# Nanobody design against an HNH endonuclease from Gordonia

An aspartate set beside a cluster of hydrophobic side chains marks this site on the target, an HNH endonuclease from Gordonia. All structures and binding effects described here are computed predictions, and none is an experimental finding.

Target sequence, possibly a single domain: MLGEHSTPITAPDDGNGNGNGNGNGNGHPRPSGLIVVTNRGPAPPADPTGHGGHQHPPPGAWTYAPSARLRNQILHSDHTCRYPLCSRPSHECELDHLVKFDHADPSAGGWTVALNLIPLCTPDHHRKHQALWTPTMHTDRTITWHNPTTGQDITTHPR

Starting nanobody: QVQLQESGGGLVQAGGSLRLSCAASGITISDYNVAWYRQTPGKQRERIAIINIGGGTDYVDSVKGRFTISRDDAKNTMYLQMNSLIPEDTAVYYCNLKRYTWIGAEKFWGRGTQVTVSS

Predicted starting complex, target first:
């Protein structure tokens, strides 16, 4: 069951401790299975480039496959597939780029960093191409899902 | 409404220089990769220069060393400095914005500006 969680996600870093002057504000564990609406105040959206707020690419940012460290960081914060309403355990998921990676020129696409990656199960990989939702990641790993056809927004938190 | 408007084109003698500008309105270019394309009659539009969000650049071989792409995100404007022009550079030049999304890409095109290089 998808829902909102009470605490922001804090990541120690996205592959090192010295990137563009700060790490992402996510990565700490959240209780799984809770459906809670919280009053923690809004976290700002991550920038739309998929660079996770980094001025300079941290190590591995321009490599498509996330490192084991980065994968573990994300699975620790996100215990389920992040597609709306999905509860598939995240250890069964691949990590998916919210802003597409550019294989020909990684500097021109979304980067392999925590705030550009979500767990996504195989069935929901197929569903994403139906274009029902446009996600906006936030620095606490909250995602605002916008349906461009209906105008509906829903918000999910990591569980 | 998003608009990209090129300027700075025109007639120039071979060996000369031009600076193309592309001003954006209705959109903030800082979130986009910026490119210049050119097209001659009867041919497909070709990308000749790109400057990505992080500032990295790439050029096709025929313009390397002669053309320089740049962006001024604070002025919401992108540029192409064209030096040592030759008649083969005669074309309509288009600016382009592109960024990736979750499932695809978002692209915008300018209307084009004619560059004519006389021998």
């Amino acid at each position: 069951m998808l829902g909102e969680h009470s605490t922001p996600i804090t990541a120690p870093d996205d592959g090192n401790g010295n990137g563009n002057g700060n790490g992402n504000g996510n990565g700490h564990p959240r209780p799984s299975g809770l459906i809670v609406v919280t009053n923690r105040g809004p976290a700002p959206p991550a920038d739309p480039t998929g660079h996770g707020g980094h001025q300079h690419p941290p190590p591995g940012a321009w490599t498509y496959a996330p490192s084991a460290r980065l994968r573990n960081q994300i699975l620790h914060s996100d215990h389920t597939c992040r597609y709306p309403l999905c509860s598939r355990p995240s250890h069964e998921c691949e990590l998916d780029h919210l802003v597409k990676f550019d294989h020909a020129d990684p500097s021109a696409g979304g980067w392999t960093v925590a705030l550009n990656l979500i767990p996504l199960c195989t069935p929901d990989h197929h569903r994403k191409h139906q274009a029902l939702w446009t996600p906006t990641m936030h620095t606490d790993r909250t995602i605002t899902w916008h349906n461009p056809t209906t105008g509906q927004d829903i918000t999910t938190h990591p569980r | 409404q998003v608009q990209l408007q090129e300027s700075g084109g025109g007639l120039v003698q071979a060996g000369g220089s031009l600076r193309l500008s592309c001003a954006a309105s209705g959109i903030t270019i800082s979130d986009y990769n910026v490119a210049w394309y050119r097209q001659t009659p009867g041919k497909q539009r070709e990308r000749i220069a790109i400057i990505n969000i992080g500032g990295g650049t790439d050029y096709v071989d025929s313009v390397k060393g002669r053309f320089t792409i740049s962006r001024d995100d604070a002025k919401n404007t992108m540029y192409l400095q064209m030096n040592s022009l030759i008649p083969e550079d005669t074309a309509v030049y288009y600016c382009n914005l592109k960024r990736y999304t979750w499932i695809g890409a978002e692209k915008f095109w300018g209307r084009g500006t004619q560059v004519t290089v006389s021998s």

Numbering is sequential along each chain and follows no antibody scheme. The aspartate is target D96, and the cluster includes target Y83, L98, L120, P135 and W145. The binder's CDR3 loop meets this region, while CDR1 and CDR2 face target P48, T49, H51, S107 and A108. Each step mutates the working design, meaning the best binder so far.

Step 1. I53Y+Y100W enlarges two binder side chains. I53 in CDR2 rests on target T49 and H51, while Y100 in CDR3 lies against target K100, D102 and G109 and hydrogen-bonds to D102. The variant is predicted to perform far worse than the working design and is dropped. It has no reliable pose. Tryptophan lacks tyrosine's hydroxyl, which may cost the hydrogen bond, but added bulk at either position could also matter.

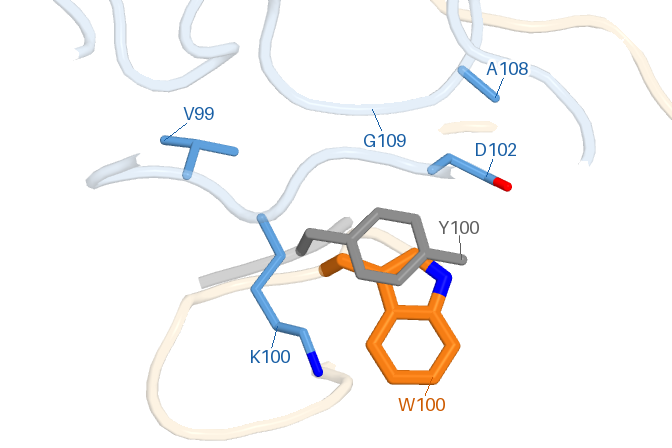
Overlay of Y100W near target K100, D102 and G109, with the old side chain gray, the new one orange and target residues blue. These views use one predicted model apiece and draw its polar contacts as dashes; only those that persist from model to model count as bonds in the text.

Step 2. N52D+I53Q changes two CDR2 neighbors. N52 hydrogen-bonds to target S107 and touches A108, and I53 covers target T49 and H51. Predicted affinity is far lower, so the working design stays. The variant cannot be placed with confidence. A new negative charge near target D105 and the loss of a nonpolar side chain are both plausible causes.

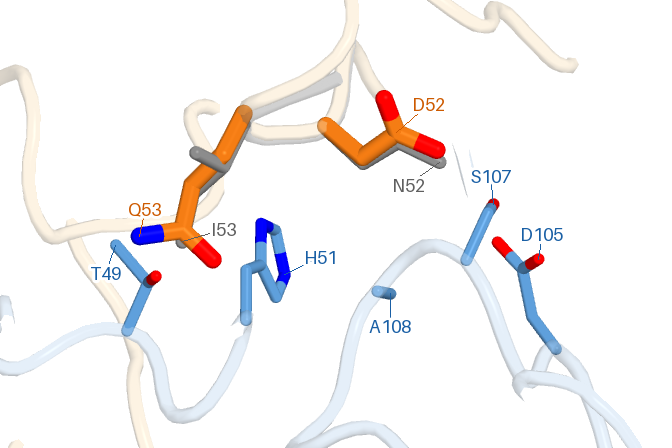
Overlay of N52D+I53Q near target T49, H51, D105 and S107.

Step 3. W102I+I103M alters CDR3. W102 nestles among target Y83, L98, L120, K128, P135 and W145, hydrogen-bonds to D96 and pairs its backbone with that of L98. Binder I103 touches target K128 and A131. The variant is expected to bind far less tightly and is discarded. No dependable pose emerges. Isoleucine can neither span the area of an indole ring nor donate a side-chain hydrogen bond, a likely cause, although I103M may contribute.

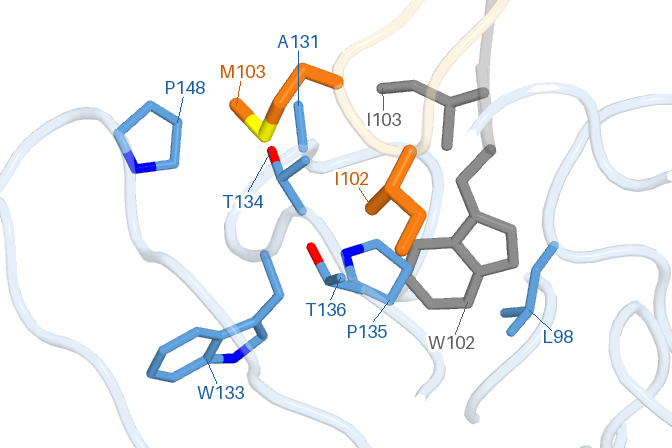
Overlay of W102I+I103M near target L98, A131, W133 and P135.

Step 4. N33E+N52W replaces two asparagines that touch target A108. N33 in CDR1 hydrogen-bonds to that residue's backbone, and N52 to target S107. Relative to the working design, the pair is predicted to strongly disfavor complex formation, and it is not kept. The new contacts are uncertain. A buried carboxylate or a bulky double ring may be hard to accommodate against these small target residues.

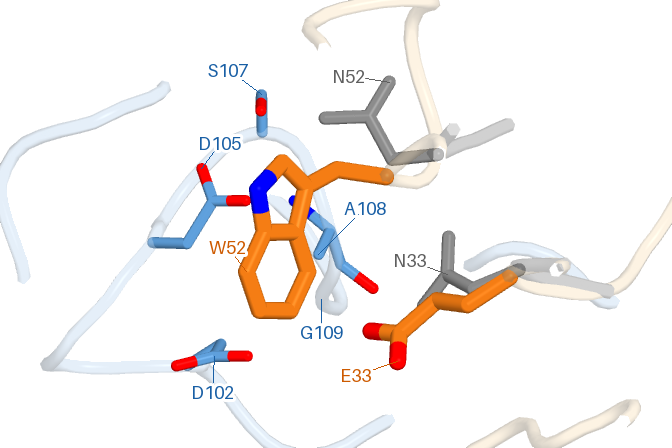
Overlay of N33E+N52W near target D105, S107 and A108.

Step 5. Y100N+W102E puts polar side chains in place of two CDR3 aromatics, Y100 beside target K100 and D102, and W102 in the hydrophobic cluster. The variant's modelled grip is far looser than before, and the working design stands. No trustworthy pose is found. Both rings are gone, and glutamate would probably be unwelcome among nonpolar residues and next to target D96.

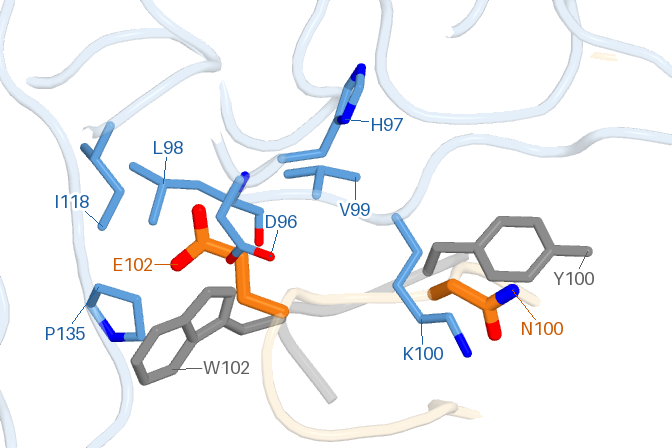
Overlay of Y100N+W102E near target D96, L98, K100 and P135.

Step 6. D31S+W102D changes D31 in CDR1, which touches target P48, along with the tryptophan bonded to target D96. The variant is predicted to perform far worse and is set aside. Its placement is unresolved. Burying a short acid in the hydrophobic cluster seems the likelier problem, though D31S is not tested alone.

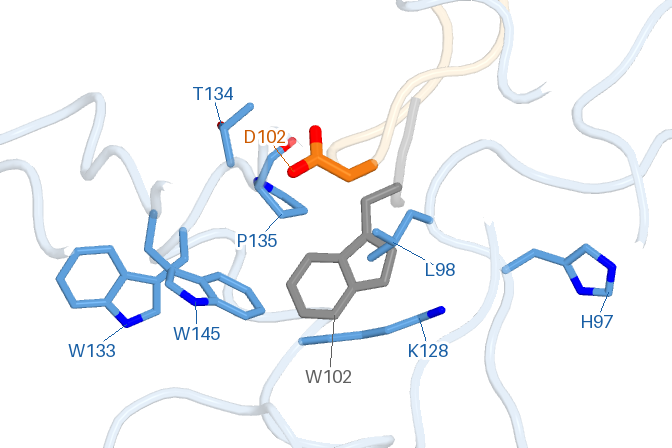
Overlay of W102D near target L98, K128, P135 and W145.

Step 7. N52F+I53L replaces the asparagine that meets target S107 and A108 and the isoleucine on target T49 and H51. Predicted affinity is higher, and the variant becomes the working design. F52 lies against target H51 and S107, while L53 reaches target P48. Binder framework residue R47 gains a salt bridge to target D105 and a hydrogen bond to S107, and the backbone of binder W102 bonds to target K128. Binder D31 and N33 lose their packing against target P48 and A108, respectively. Aromatic packing and the new polar links may together outweigh the lost asparagine hydrogen bond, but neither mutation can be credited alone.

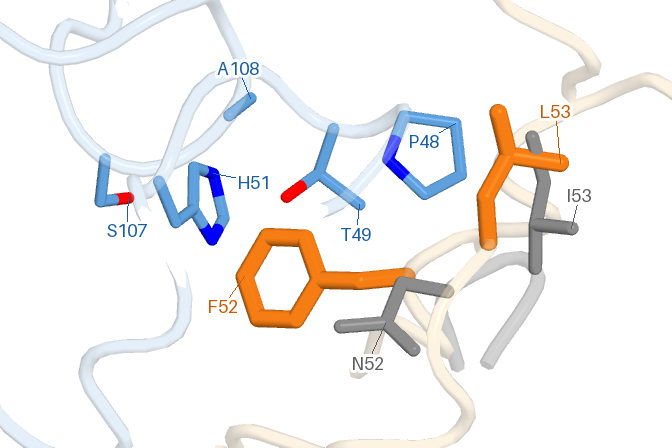
Overlay of N52F+I53L near target P48, T49, H51 and S107.

Step 8. I103K+A105G changes two CDR3 residues: I103 leans on target K128, and A105 only grazes target K100. The variant is expected to bind far less tightly than the working design and is rejected. It yields no convincing pose. The new lysine may repel target K128, and glycine may make the loop too flexible.

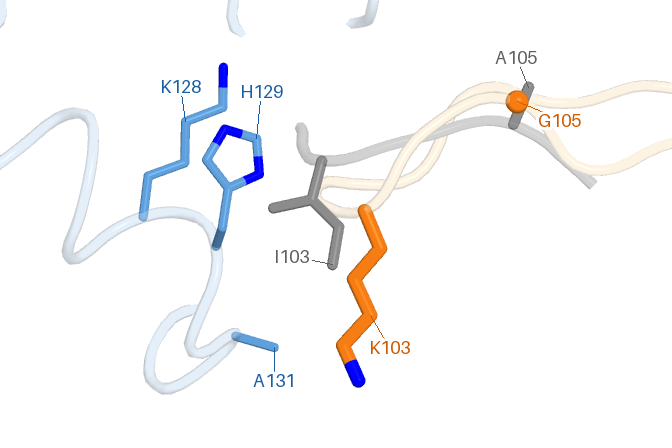
Overlay of I103K+A105G near target K128, H129 and A131.

Step 9. I50L+R99K makes two conservative mutations. I50 in CDR2 just brushes target A108, and R99 in CDR3 has no consistent target contact. Relative to the working design, the pair is predicted to favor complex formation, and both mutations are carried forward. L50 settles against target A108, while K99 still makes no lasting contact. Binder F52 gains target T49 and binder D58 hydrogen-bonds to target S107, but binder N33 loses its bond to target A108. A small adjustment in how CDR2 sits may explain the gain, with each mutation's share unknown.

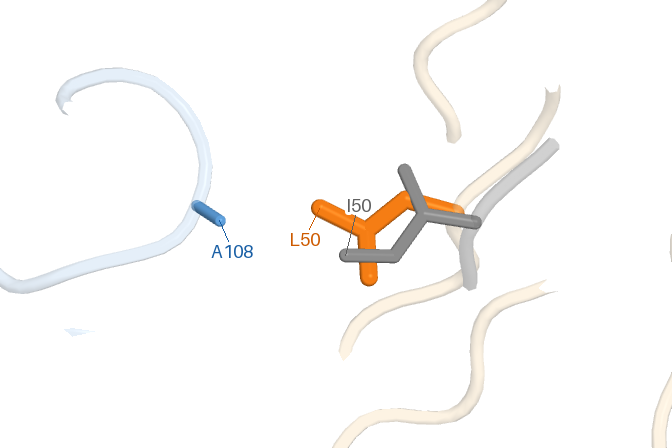
Close-up of I50L beside target A108.

Step 10. L50I+A105P restores isoleucine where L50 touches target A108 and puts proline where A105 grazes target K100. The modelled grip is far looser than before, so neither mutation is kept. I50 has no stable contact, and P105 still only skims target K100. Binder F52 leaves target T49 and H51, and binder R47 loses its bond to target S107, although binder N33 regains its bond to target A108. Proline may distort CDR3 and shift the whole binder, but this step cannot separate the two mutations.

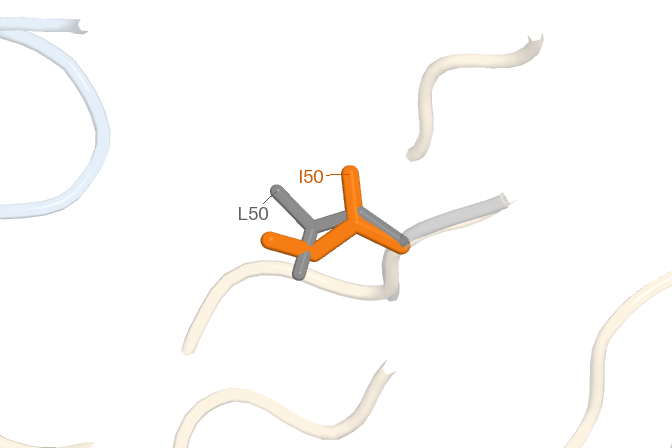
Overlay of L50I, with no target residue near enough to be drawn.

Step 11. D58R+T101L reverses the charge of D58, which hydrogen-bonds to target S107, and enlarges T101, whose backbone pairs with that of target K100. The variant is predicted to perform far worse and is dropped. Without a reliable pose, the cause is unclear. Arginine could crowd or repel binder R47, or losing the β-branched threonine could loosen the backbone pairing.

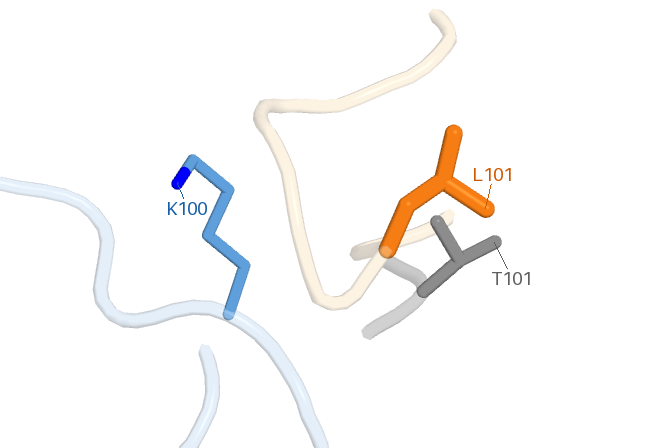
Overlay of T101L beside target K100.

Step 12. Y100P+K107T replaces two partners of target D102. Binder K107 forms a salt bridge with it, and Y100 hydrogen-bonds to it while also covering target K100, A108 and G109. Predicted affinity is far lower, and the working design is unchanged. The bound arrangement is uncertain. Both links to target D102 are probably lost, and proline may also strain the neighboring backbone pairing.

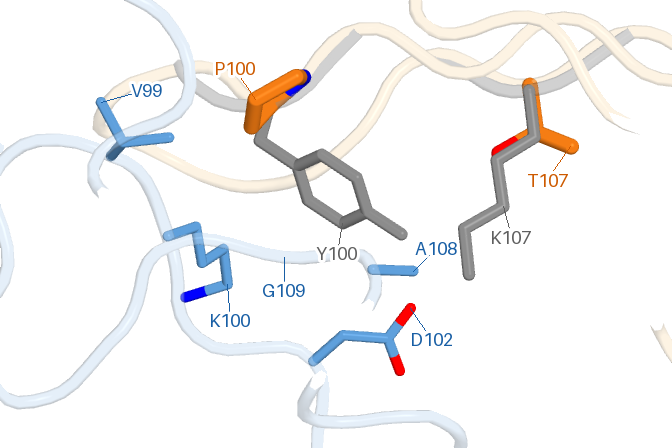
Overlay of Y100P+K107T near target K100, D102, A108 and G109.

Step 13. Y100N+W102V shrinks the tyrosine beside target D102 and the tryptophan in the hydrophobic cluster. The variant is expected to bind far less tightly and is discarded. Its contacts cannot be assigned with confidence. Valine is nonpolar but much smaller than tryptophan, so, as in step 3, hydrophobicity alone may be insufficient. Y100N may also contribute.

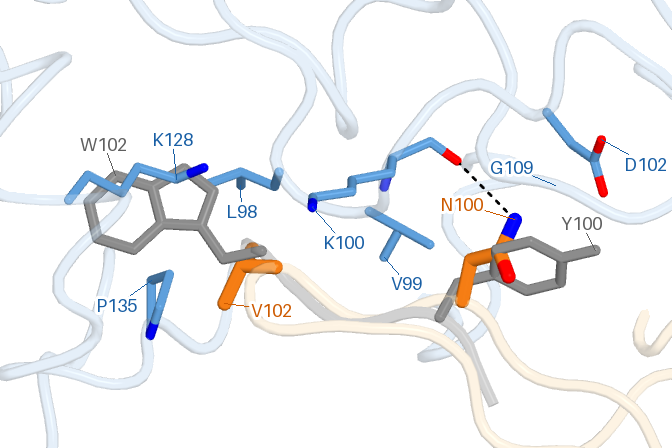
Close-up of Y100N+W102V near target L98, K100, D102 and K128.

Step 14. L50M+Y100D changes the leucine on target A108 and the tyrosine spanning target K100, D102, A108 and G109. Relative to the working design, the pair is predicted to disfavor complex formation, and it is not adopted. M50 still touches target A108. D100 forms a salt bridge with target K100 but sits close to the like-charged target D102. Binder K98 gains a salt bridge to target D102, and binder D58 loses its bond to target S107. The new ion pairs apparently fail to offset the repulsion and lost contacts.

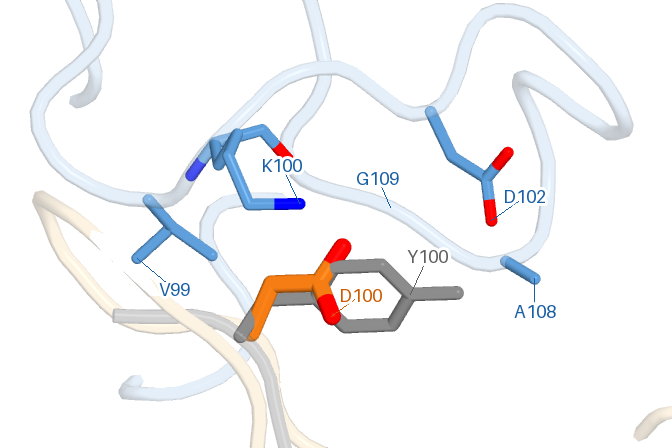
Close-up of Y100D near target K100, D102, A108 and G109.

Step 15. L50F+I103T enlarges the residue on target A108 and puts a polar side chain where I103 meets target K128 and A131. The modelled grip is looser than before, and the working design stays. F50 keeps target A108, while T103 retains only target K128. Binder F52 loses target A108, and binder D58 its bond to target S107. The added ring may displace its neighbors, and threonine offers less nonpolar surface.

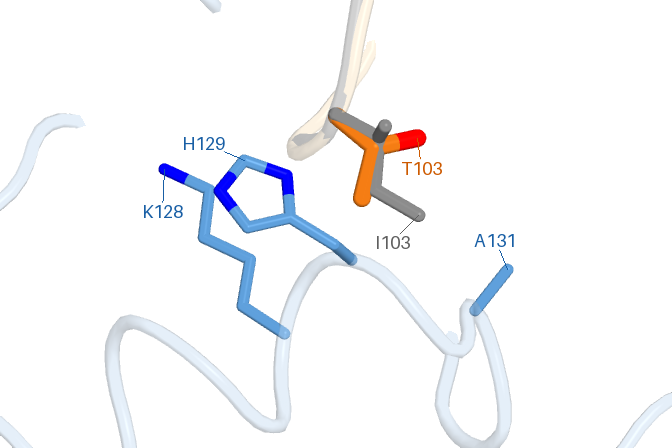
Close-up of I103T near target K128, H129 and A131.

Step 16. F52Y+L53F adds a hydroxyl to F52, which rests on target T49, H51 and A108, and puts a ring where L53 meets target P48. The variant is predicted to perform about on par with the working design and is not carried forward. Y52 keeps target H51 and hydrogen-bonds to the target S107 backbone. F53 covers target P48 and T49, and binder N33 regains its bond to target A108. The contacts gained and lost seem roughly to cancel.

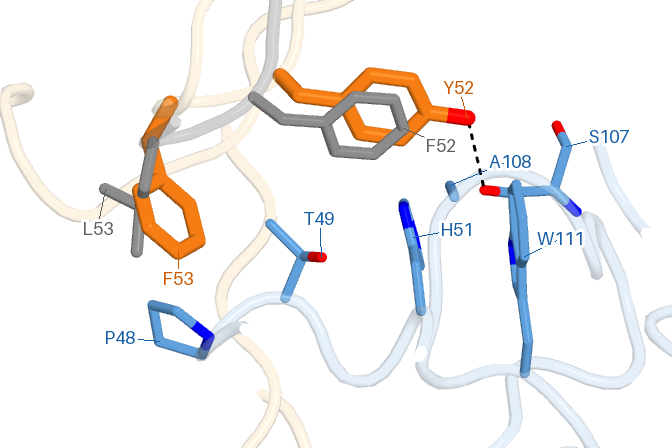
Close-up of F52Y+L53F near target P48, T49, H51 and S107.

Step 17. L50I+G104S restores isoleucine where L50 touches target A108 and adds a side chain to G104, which skims target K100. Predicted affinity is higher, and the variant becomes the working design. I50 now sits against target A108, while S104 still only brushes target K100. Binder N33 recovers its bond to the target A108 backbone, and binder D58 loses its bond to target S107. These contacts do not clearly explain the gain, though serine may steady CDR3. The result also suggests that the loss in step 10 involves A105P.

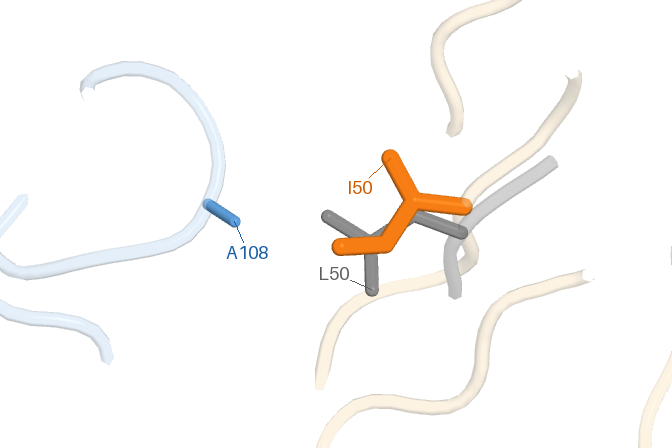
Close-up of L50I beside target A108.

The design from step 17 is the best overall and is predicted to bind far better than the start. It carries N52F+I53L+R99K+G104S, with position 50 back at isoleucine.

Final sequence: QVQLQESGGGLVQAGGSLRLSCAASGITISDYNVAWYRQTPGKQRERIAIIFLGGGTDYVDSVKGRFTISRDDAKNTMYLQMNSLIPEDTAVYYCNLKKYTWISAEKFWGRGTQVTVSS

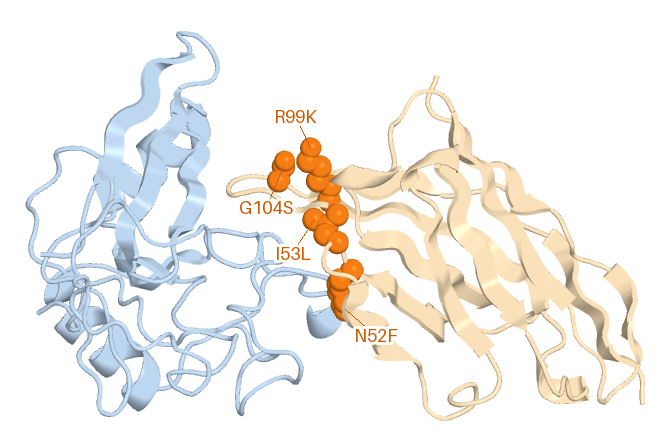
The whole final complex, with the target pale blue, the binder pale orange and side chains that differ from the start as orange spheres.

Against this target, the predictions favor an interface built on binder positions 100 to 103. W102 fills the hydrophobic cluster and hydrogen-bonds to target D96, and both it and T101 pair with the target backbone. Y100 supplies a ring and a hydroxyl beside target D102, and I103 offers nonpolar surface to target K128 and A131. Basic binder residues complete the site, with R47 meeting target D105 and K107 meeting target D102.

In CDR2, the predictions favor phenylalanine or tyrosine at 52 against target H51, leucine or phenylalanine at 53 against target P48, and isoleucine or leucine at 50 against target A108. They disfavor variants with smaller or acidic residues at 102, replacements for Y100, lysine or threonine at 103, or glycine or proline at 105. Because every step pairs two mutations, these single-position preferences remain inferences.